The site on this CHY-type domain-containing protein from Acidiferrobacter poses a mixed chemical problem. Arginines, a glutamate and a histidine need polar partners, yet they lie among cysteines and hydrophobic strand residues that offer surface for packing. An antibody Fv has to accommodate both within a small area.

Target sequence: MGHKVDFLCRACHYEERDLGVGCGRRPQPCLRLFRCDNCHSIGSTWVGAGGVPRCSLCYHDAITLLADDVMGVACPKCAAAGIFAHHREDVWE

Starting Fv: VH: EVQLQQSGPELVQPGASVKISCKTSGYNSTKYDMHWVKQSHGKSLEWIGGIYPYSNFISYKQSFKDKATLTVDKSSSTAYMELNSLTSEDSAVYYCATNGEEYWGQGTLVTVSA VL: DILLTQSPAILSVSPGERVSFSCRASQSLSLHEHWFQQRINGSPRLLIEYESYLVSGIPSRFSGSGSGTDFTLTINSVESEDIADYYCQQDDNFLTTFGSGTKLEIK

This is the structural model for those sequences.
């Protein structure tokens, strides 16, 4: 069971909406949140499907995986504090 | 930490123009949105406009489009607001604010005298 | 333009009471609703961002709730330092609007 999350930066208005987090019906693969150090984006990518997890936008492997319950990180565009808004009602499998 | 220092108070005649400065300091502060807000004595906050560096965009409240001009000098980390054709209704405190309006300048009092 | 209607204009409460401030938007806001405090002669101070997220350094007696068009700021137990004007704000789509404000007074 997984849920949806938005990333929001109020300082520069960078946003990513409806990111999937968590596992479906099986224990893996799972969607994990990341910050991409190559293209400077927030996203989610599949982990546990074999191979190295990669950025879902630029396919580079220079990503930092984030905790599923993360509340905030530095914005990849402007470095101000950004937040994650978790939509626990938006469940996926 | 981000700090905002505004220029000092202005006493001006009707019909003149004034240019208020807002100098920012702090890591990556030039990448933050910069907003300007008017507050007449004893009145509510009124947004004038903002500069959005990430989107490369400047937005104004409709009522201020012919009154205010917003600019930024990135080399000096200083934002400016110019108010033209001043009347007594322009007498107010003007604030700059950045980083999602978490950081505010101290305010600049503009007084338009007869 | 999106209108924000705050009610009432003035709240008078005793110290230690719970107080709630109401803000209604003329159209639905998708997380782009925020709350500010302004003490007399002070600059505005951000309290709550994105409907319910408490800004670092703001006392935990403050909370925000609501979604869509109806939003509430709550002070769980009012202290004398909370005497101020309170504004809701929206910043969706590169346009910002403040509400008209609610003044908090102590009886």

Numbering is sequential along each chain, not by an antibody scheme. Binder residues are labelled VH or VL, and unlabelled residues are the target's. All structures and binding effects here are a model's plausible guesses, not measurements. Each variant is built on and compared with the incumbent, the best design so far.

## VH D33V

The D33V variant's predicted binding falls far below the incumbent's. In CDR-H1, VH Asp33 hydrogen-bonds backbone to backbone with Ala11, packs against Cys12 and hydrogen-bonds to His13. Valine has no polar side chain to offer His13, but the variant yields no reliable pose in which to check this explanation.

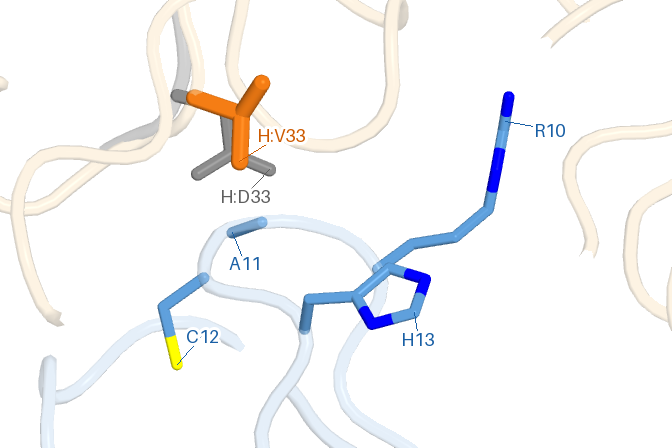
VH D33V near Arg10, Ala11, Cys12 and His13, with the old side chain gray, the new one orange and target residues blue. Throughout, dashed lines are the polar contacts of just the one model drawn; the description keeps to bonds found in a majority of the models.

## VL H32N

What H32N does to predicted binding is weaken it sharply. VL His32, in CDR-L1, hydrogen-bonds to Glu15. Asparagine is also a donor but may lack the ring's reach or geometry; its placement remains uncertain.

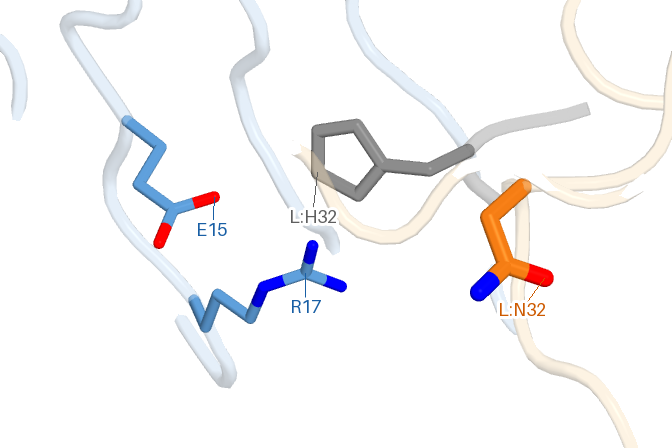
VL H32N beside Glu15 and Arg17.

## VL Y50N

Modelled binding under Y50N is severely impaired. VL Tyr50, in CDR-L2, lies against Leu8, Arg10 and Ile83 and hydrogen-bonds to the Arg10 backbone. No trustworthy pose emerges, and a small amide probably cannot cover the same surface.

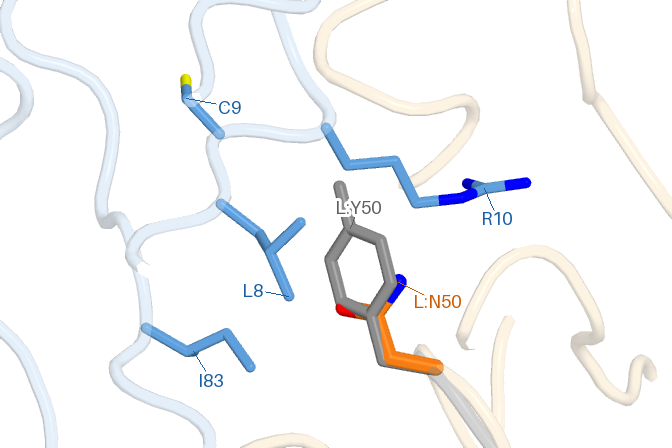
VL Y50N overlaid on the earlier pose, with Leu8, Cys9, Arg10 and Ile83.

## VL Y50R

Under Y50R, computed binding is far worse. Arginine restores length but would bring positive charge next to Arg10, and again the complex is poorly defined. Both replacements suggest a need for tyrosine's broad ring and hydroxyl.

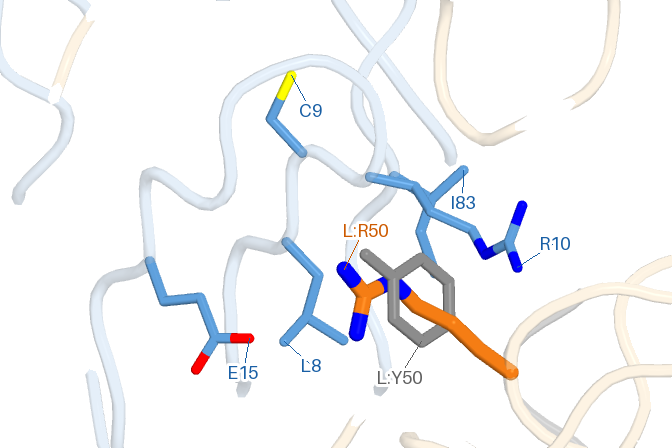
VL Y50R overlaid on the earlier pose, with Leu8, Cys9, Arg10, Glu15 and Ile83.

## VH Y32H

The binder with Y32H is a stronger predicted hit than the incumbent. VH Tyr32, in CDR-H1, packs against Ala11, Cys78 and Ala80. Histidine keeps that packing and adds a hydrogen bond to the Cys78 backbone, the likely source of the gain. This variant becomes the incumbent.

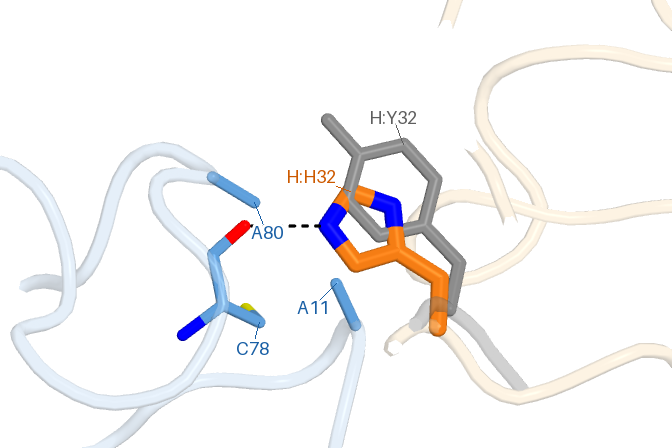
VH Y32H among Ala11, Cys78 and Ala80.

## VL S30R

S30R improves predicted binding. In CDR-L1, VL Ser30 hydrogen-bonds to Arg17 through both backbone and side chain. Arginine keeps only the backbone bond and puts like charges close together, while VH His32 loses touch with Ala80. These contacts do not explain the gain. The mutation is carried forward alongside VH Y32H.

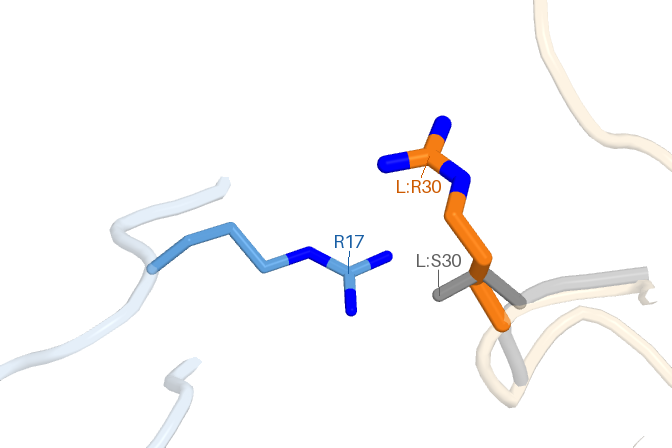
VL S30R beside Arg17.

## VH N99V

The N99V variant's predicted binding parallels the incumbent's. Asparagine and valine alike only graze Ala11 and Ala80 from CDR-H3, so the amide seems to contribute little. VL Phe94 gains packing on His13 without evident benefit, and the incumbent stands.

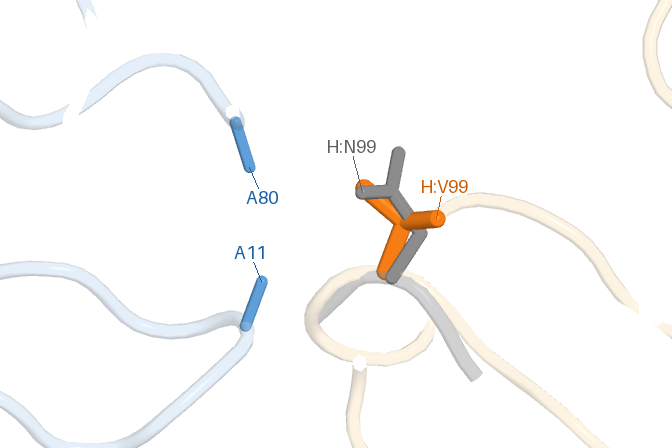
VH N99V near Ala11 and Ala80.

## VH Y52L

Y52L is expected to weaken binding. Leucine packs on His13 from CDR-H2, as VH Tyr52 does, but the surroundings shift. VH Asp33 trades packing on Cys12 for His13, VL Phe94 reaches His13, and VH Tyr54 leaves Tyr14. Arg10 exchanges its salt bridge with VH Glu101 for one with VL Glu49. The aromatic ring may hold the neighboring contacts in a better arrangement.

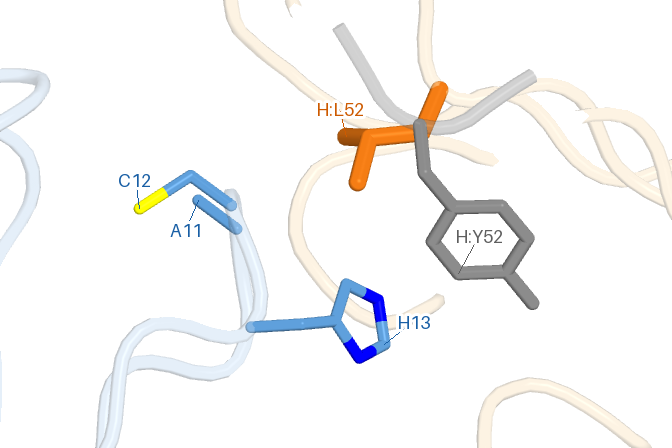
VH Y52L with Ala11, Cys12 and His13.

## VH H32Y

Computed binding under H32Y is impaired. Restoring tyrosine recovers packing on Ala80 but gives up the hydrogen bond to the Cys78 backbone. Histidine is thus preferred with either serine or arginine at VL 30, which suggests that the bond is worth more than the extra packing.

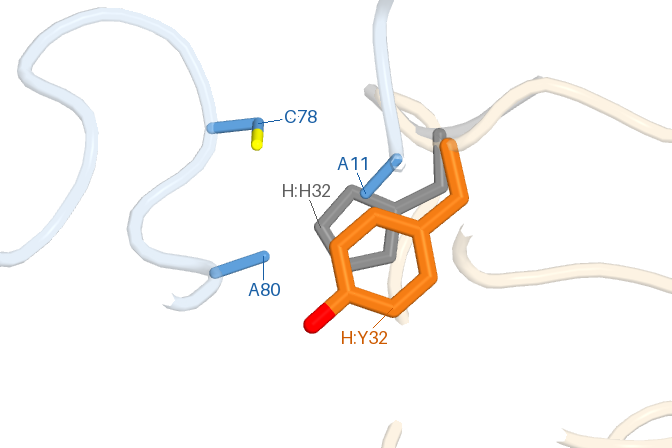
VH H32Y among Ala11, Cys78 and Ala80.

## VL Y53V

Under Y53V, predicted binding is worse. In the incumbent's CDR-L2, VL Tyr53 rests on Met71 and Ile83 and hydrogen-bonds to the Phe84 backbone. Valine makes no lasting contact, presumably being too short. A new backbone hydrogen bond from VL Asp91 to His13 does not make up the loss.

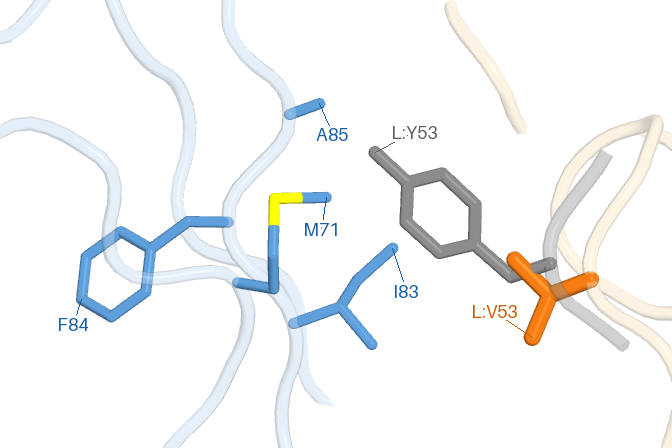
VL Y53V with Met71, Ile83, Phe84 and Ala85.

## VH G100P

The binder with G100P is a far weaker predicted hit. VH Gly100, in CDR-H3, hydrogen-bonds to Arg10 through its backbone. Proline adds bulk, restricts the backbone and removes its NH. Any of these could matter, and no dependable pose distinguishes them.

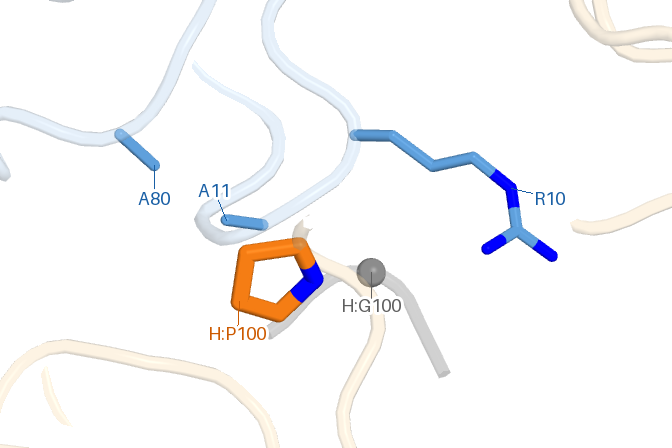
VH G100P near Arg10, Ala11 and Ala80.

## VL H32T

H32T greatly weakens modelled binding. VL His32 hydrogen-bonds to both Glu15 and Arg17 in the incumbent, whereas threonine just brushes Arg17. VL Arg30 gains salt bridges to Asp6 and Asp18 and packs on Arg17, but the hydrogen bonds from VH His32 to Cys78 and VL Asp91 to His13 disappear. As with asparagine, a smaller polar group seems unable to replace the imidazole.

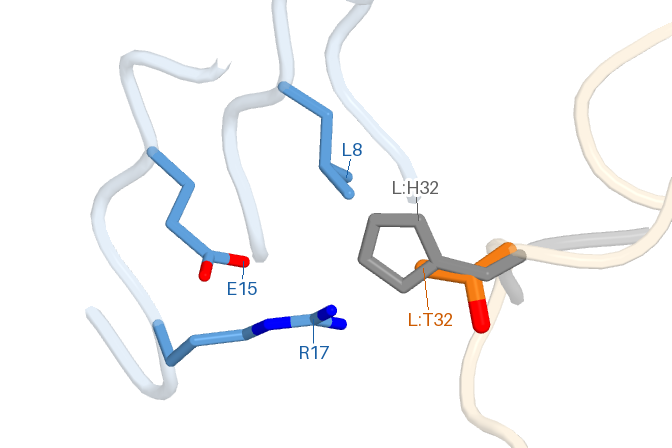
VL H32T with Leu8, Glu15 and Arg17.

## VH D33L

The D33L variant underperforms the incumbent in predicted binding. Leucine retains the backbone bond to Ala11 but loses aspartate's contacts with Cys12 and His13. VH Tyr52 picks up Cys12 and VL Phe94 packs on His13, while VH Tyr54 leaves Tyr14 and Lys77, and VL Asp91 releases His13. Together with the larger drop for valine, this suggests that a polar partner for His13 matters here.

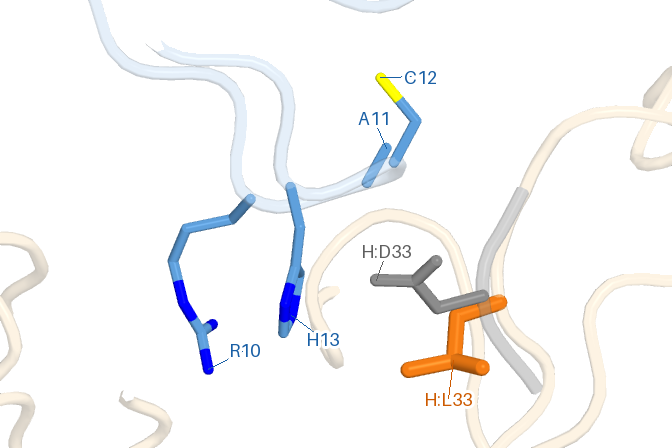
VH D33L near Arg10, Ala11, Cys12 and His13.

## VH S55F

What S55F does to predicted binding is strengthen it. VH Ser55, in CDR-H2, has no persistent contact with the target. Phenylalanine reaches His13 and packs against it, apparently adding contact surface while the existing hydrogen bonds survive. This variant becomes the incumbent.

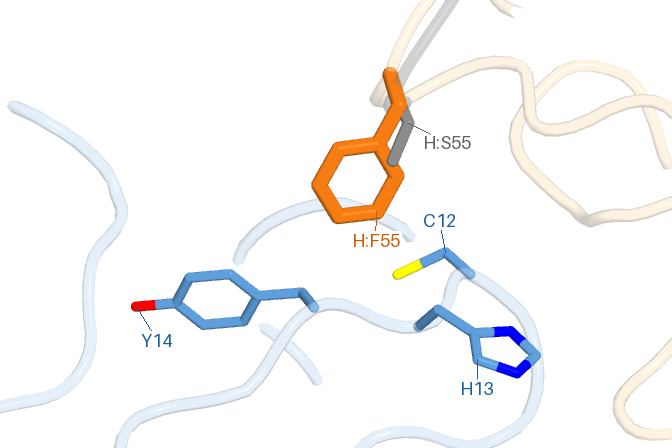
VH S55F with Cys12, His13 and Tyr14.

## VL N93G

Predicted binding under N93G is severely impaired. VL Asn93, in CDR-L3, does not steadily touch the target. Glycine gains a backbone hydrogen bond to His13, while VL Tyr53 loses its bond to the Phe84 backbone. That exchange hardly explains so large a drop; glycine may loosen the loop.

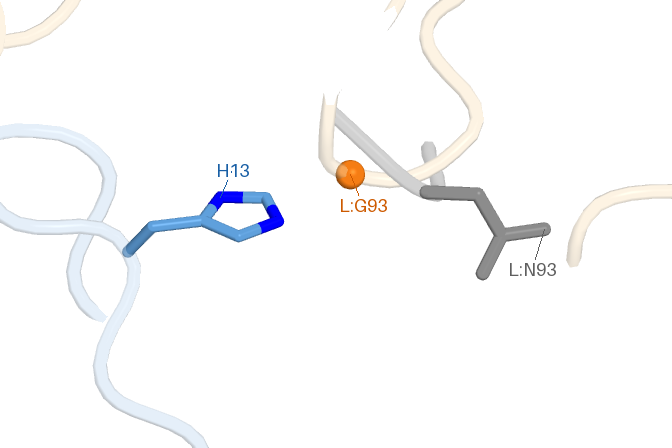
VL N93G beside His13.

## VH G100S

Under G100S, computed binding is far worse. Serine loses glycine's backbone bond to Arg10 and only skims Ala11 and Ala80. VH Asn99 and VL Leu46 take up contact with Arg10, but the VH Glu101 salt bridge to it is lost, as is the VL Asp91 bond to His13. With proline also disfavored, the loop probably needs glycine's small size or backbone freedom.

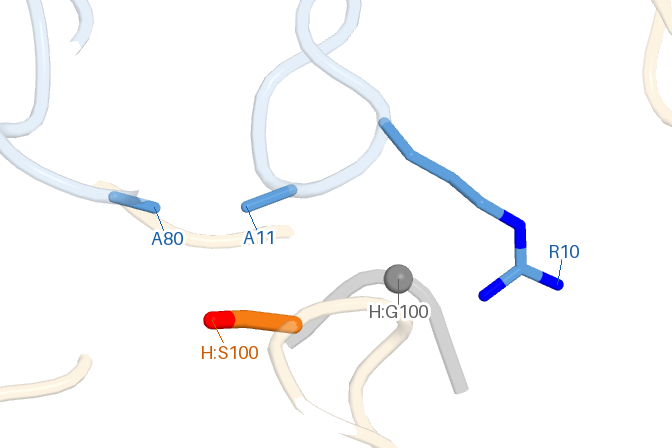
VH G100S near Arg10, Ala11 and Ala80.

## What the target asks of a binder

The best design carries VH Y32H, VH S55F and VL S30R. Its predicted binding is far better than the starting Fv's, and its interface is modelled with moderate confidence.

Final Fv: VH: EVQLQQSGPELVQPGASVKISCKTSGYNSTKHDMHWVKQSHGKSLEWIGGIYPYFNFISYKQSFKDKATLTVDKSSSTAYMELNSLTSEDSAVYYCATNGEEYWGQGTLVTVSA VL: DILLTQSPAILSVSPGERVSFSCRASQSLRLHEHWFQQRINGSPRLLIEYESYLVSGIPSRFSGSGSGTDFTLTINSVESEDIADYYCQQDDNFLTTFGSGTKLEIK

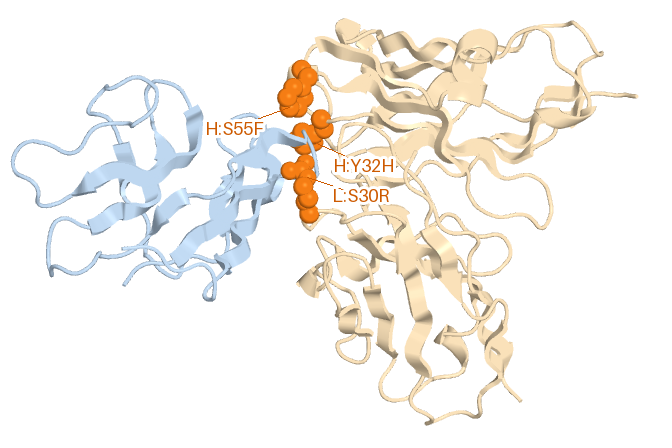
The final complex, with the target pale blue, the binder pale orange and side chains that differ from the start as orange spheres.

The predictions favor a binder that surrounds Arg10. VH Glu101 and VL Asp91 supply salt bridges, VL His34 and VL Gln89 add hydrogen bonds, and VL Tyr50 packs alongside. Of these, only the tyrosine is tested directly. VH Gly100 contributes its backbone and appears to need to stay glycine.

At His13, the models prefer polar VH Asp33 together with aromatic rings at VH 52 and VH 55. Histidine suits VH 32, facing the Cys78 backbone, and VL 32, facing Glu15 and Arg17. The strand surface around Ile83 favors tyrosines at VL 50 and VL 53, which combine packing with hydrogen bonds to the target's backbone. Arginine is preferred to serine at VL 30 for unclear reasons, and VH 99 tolerates valine.

The predictions argue against shrinking these ring side chains, making VH 33 aliphatic, placing arginine at VL 50, or putting glycine at VL 93. New contacts elsewhere repeatedly fail to offset the disruption of established ones.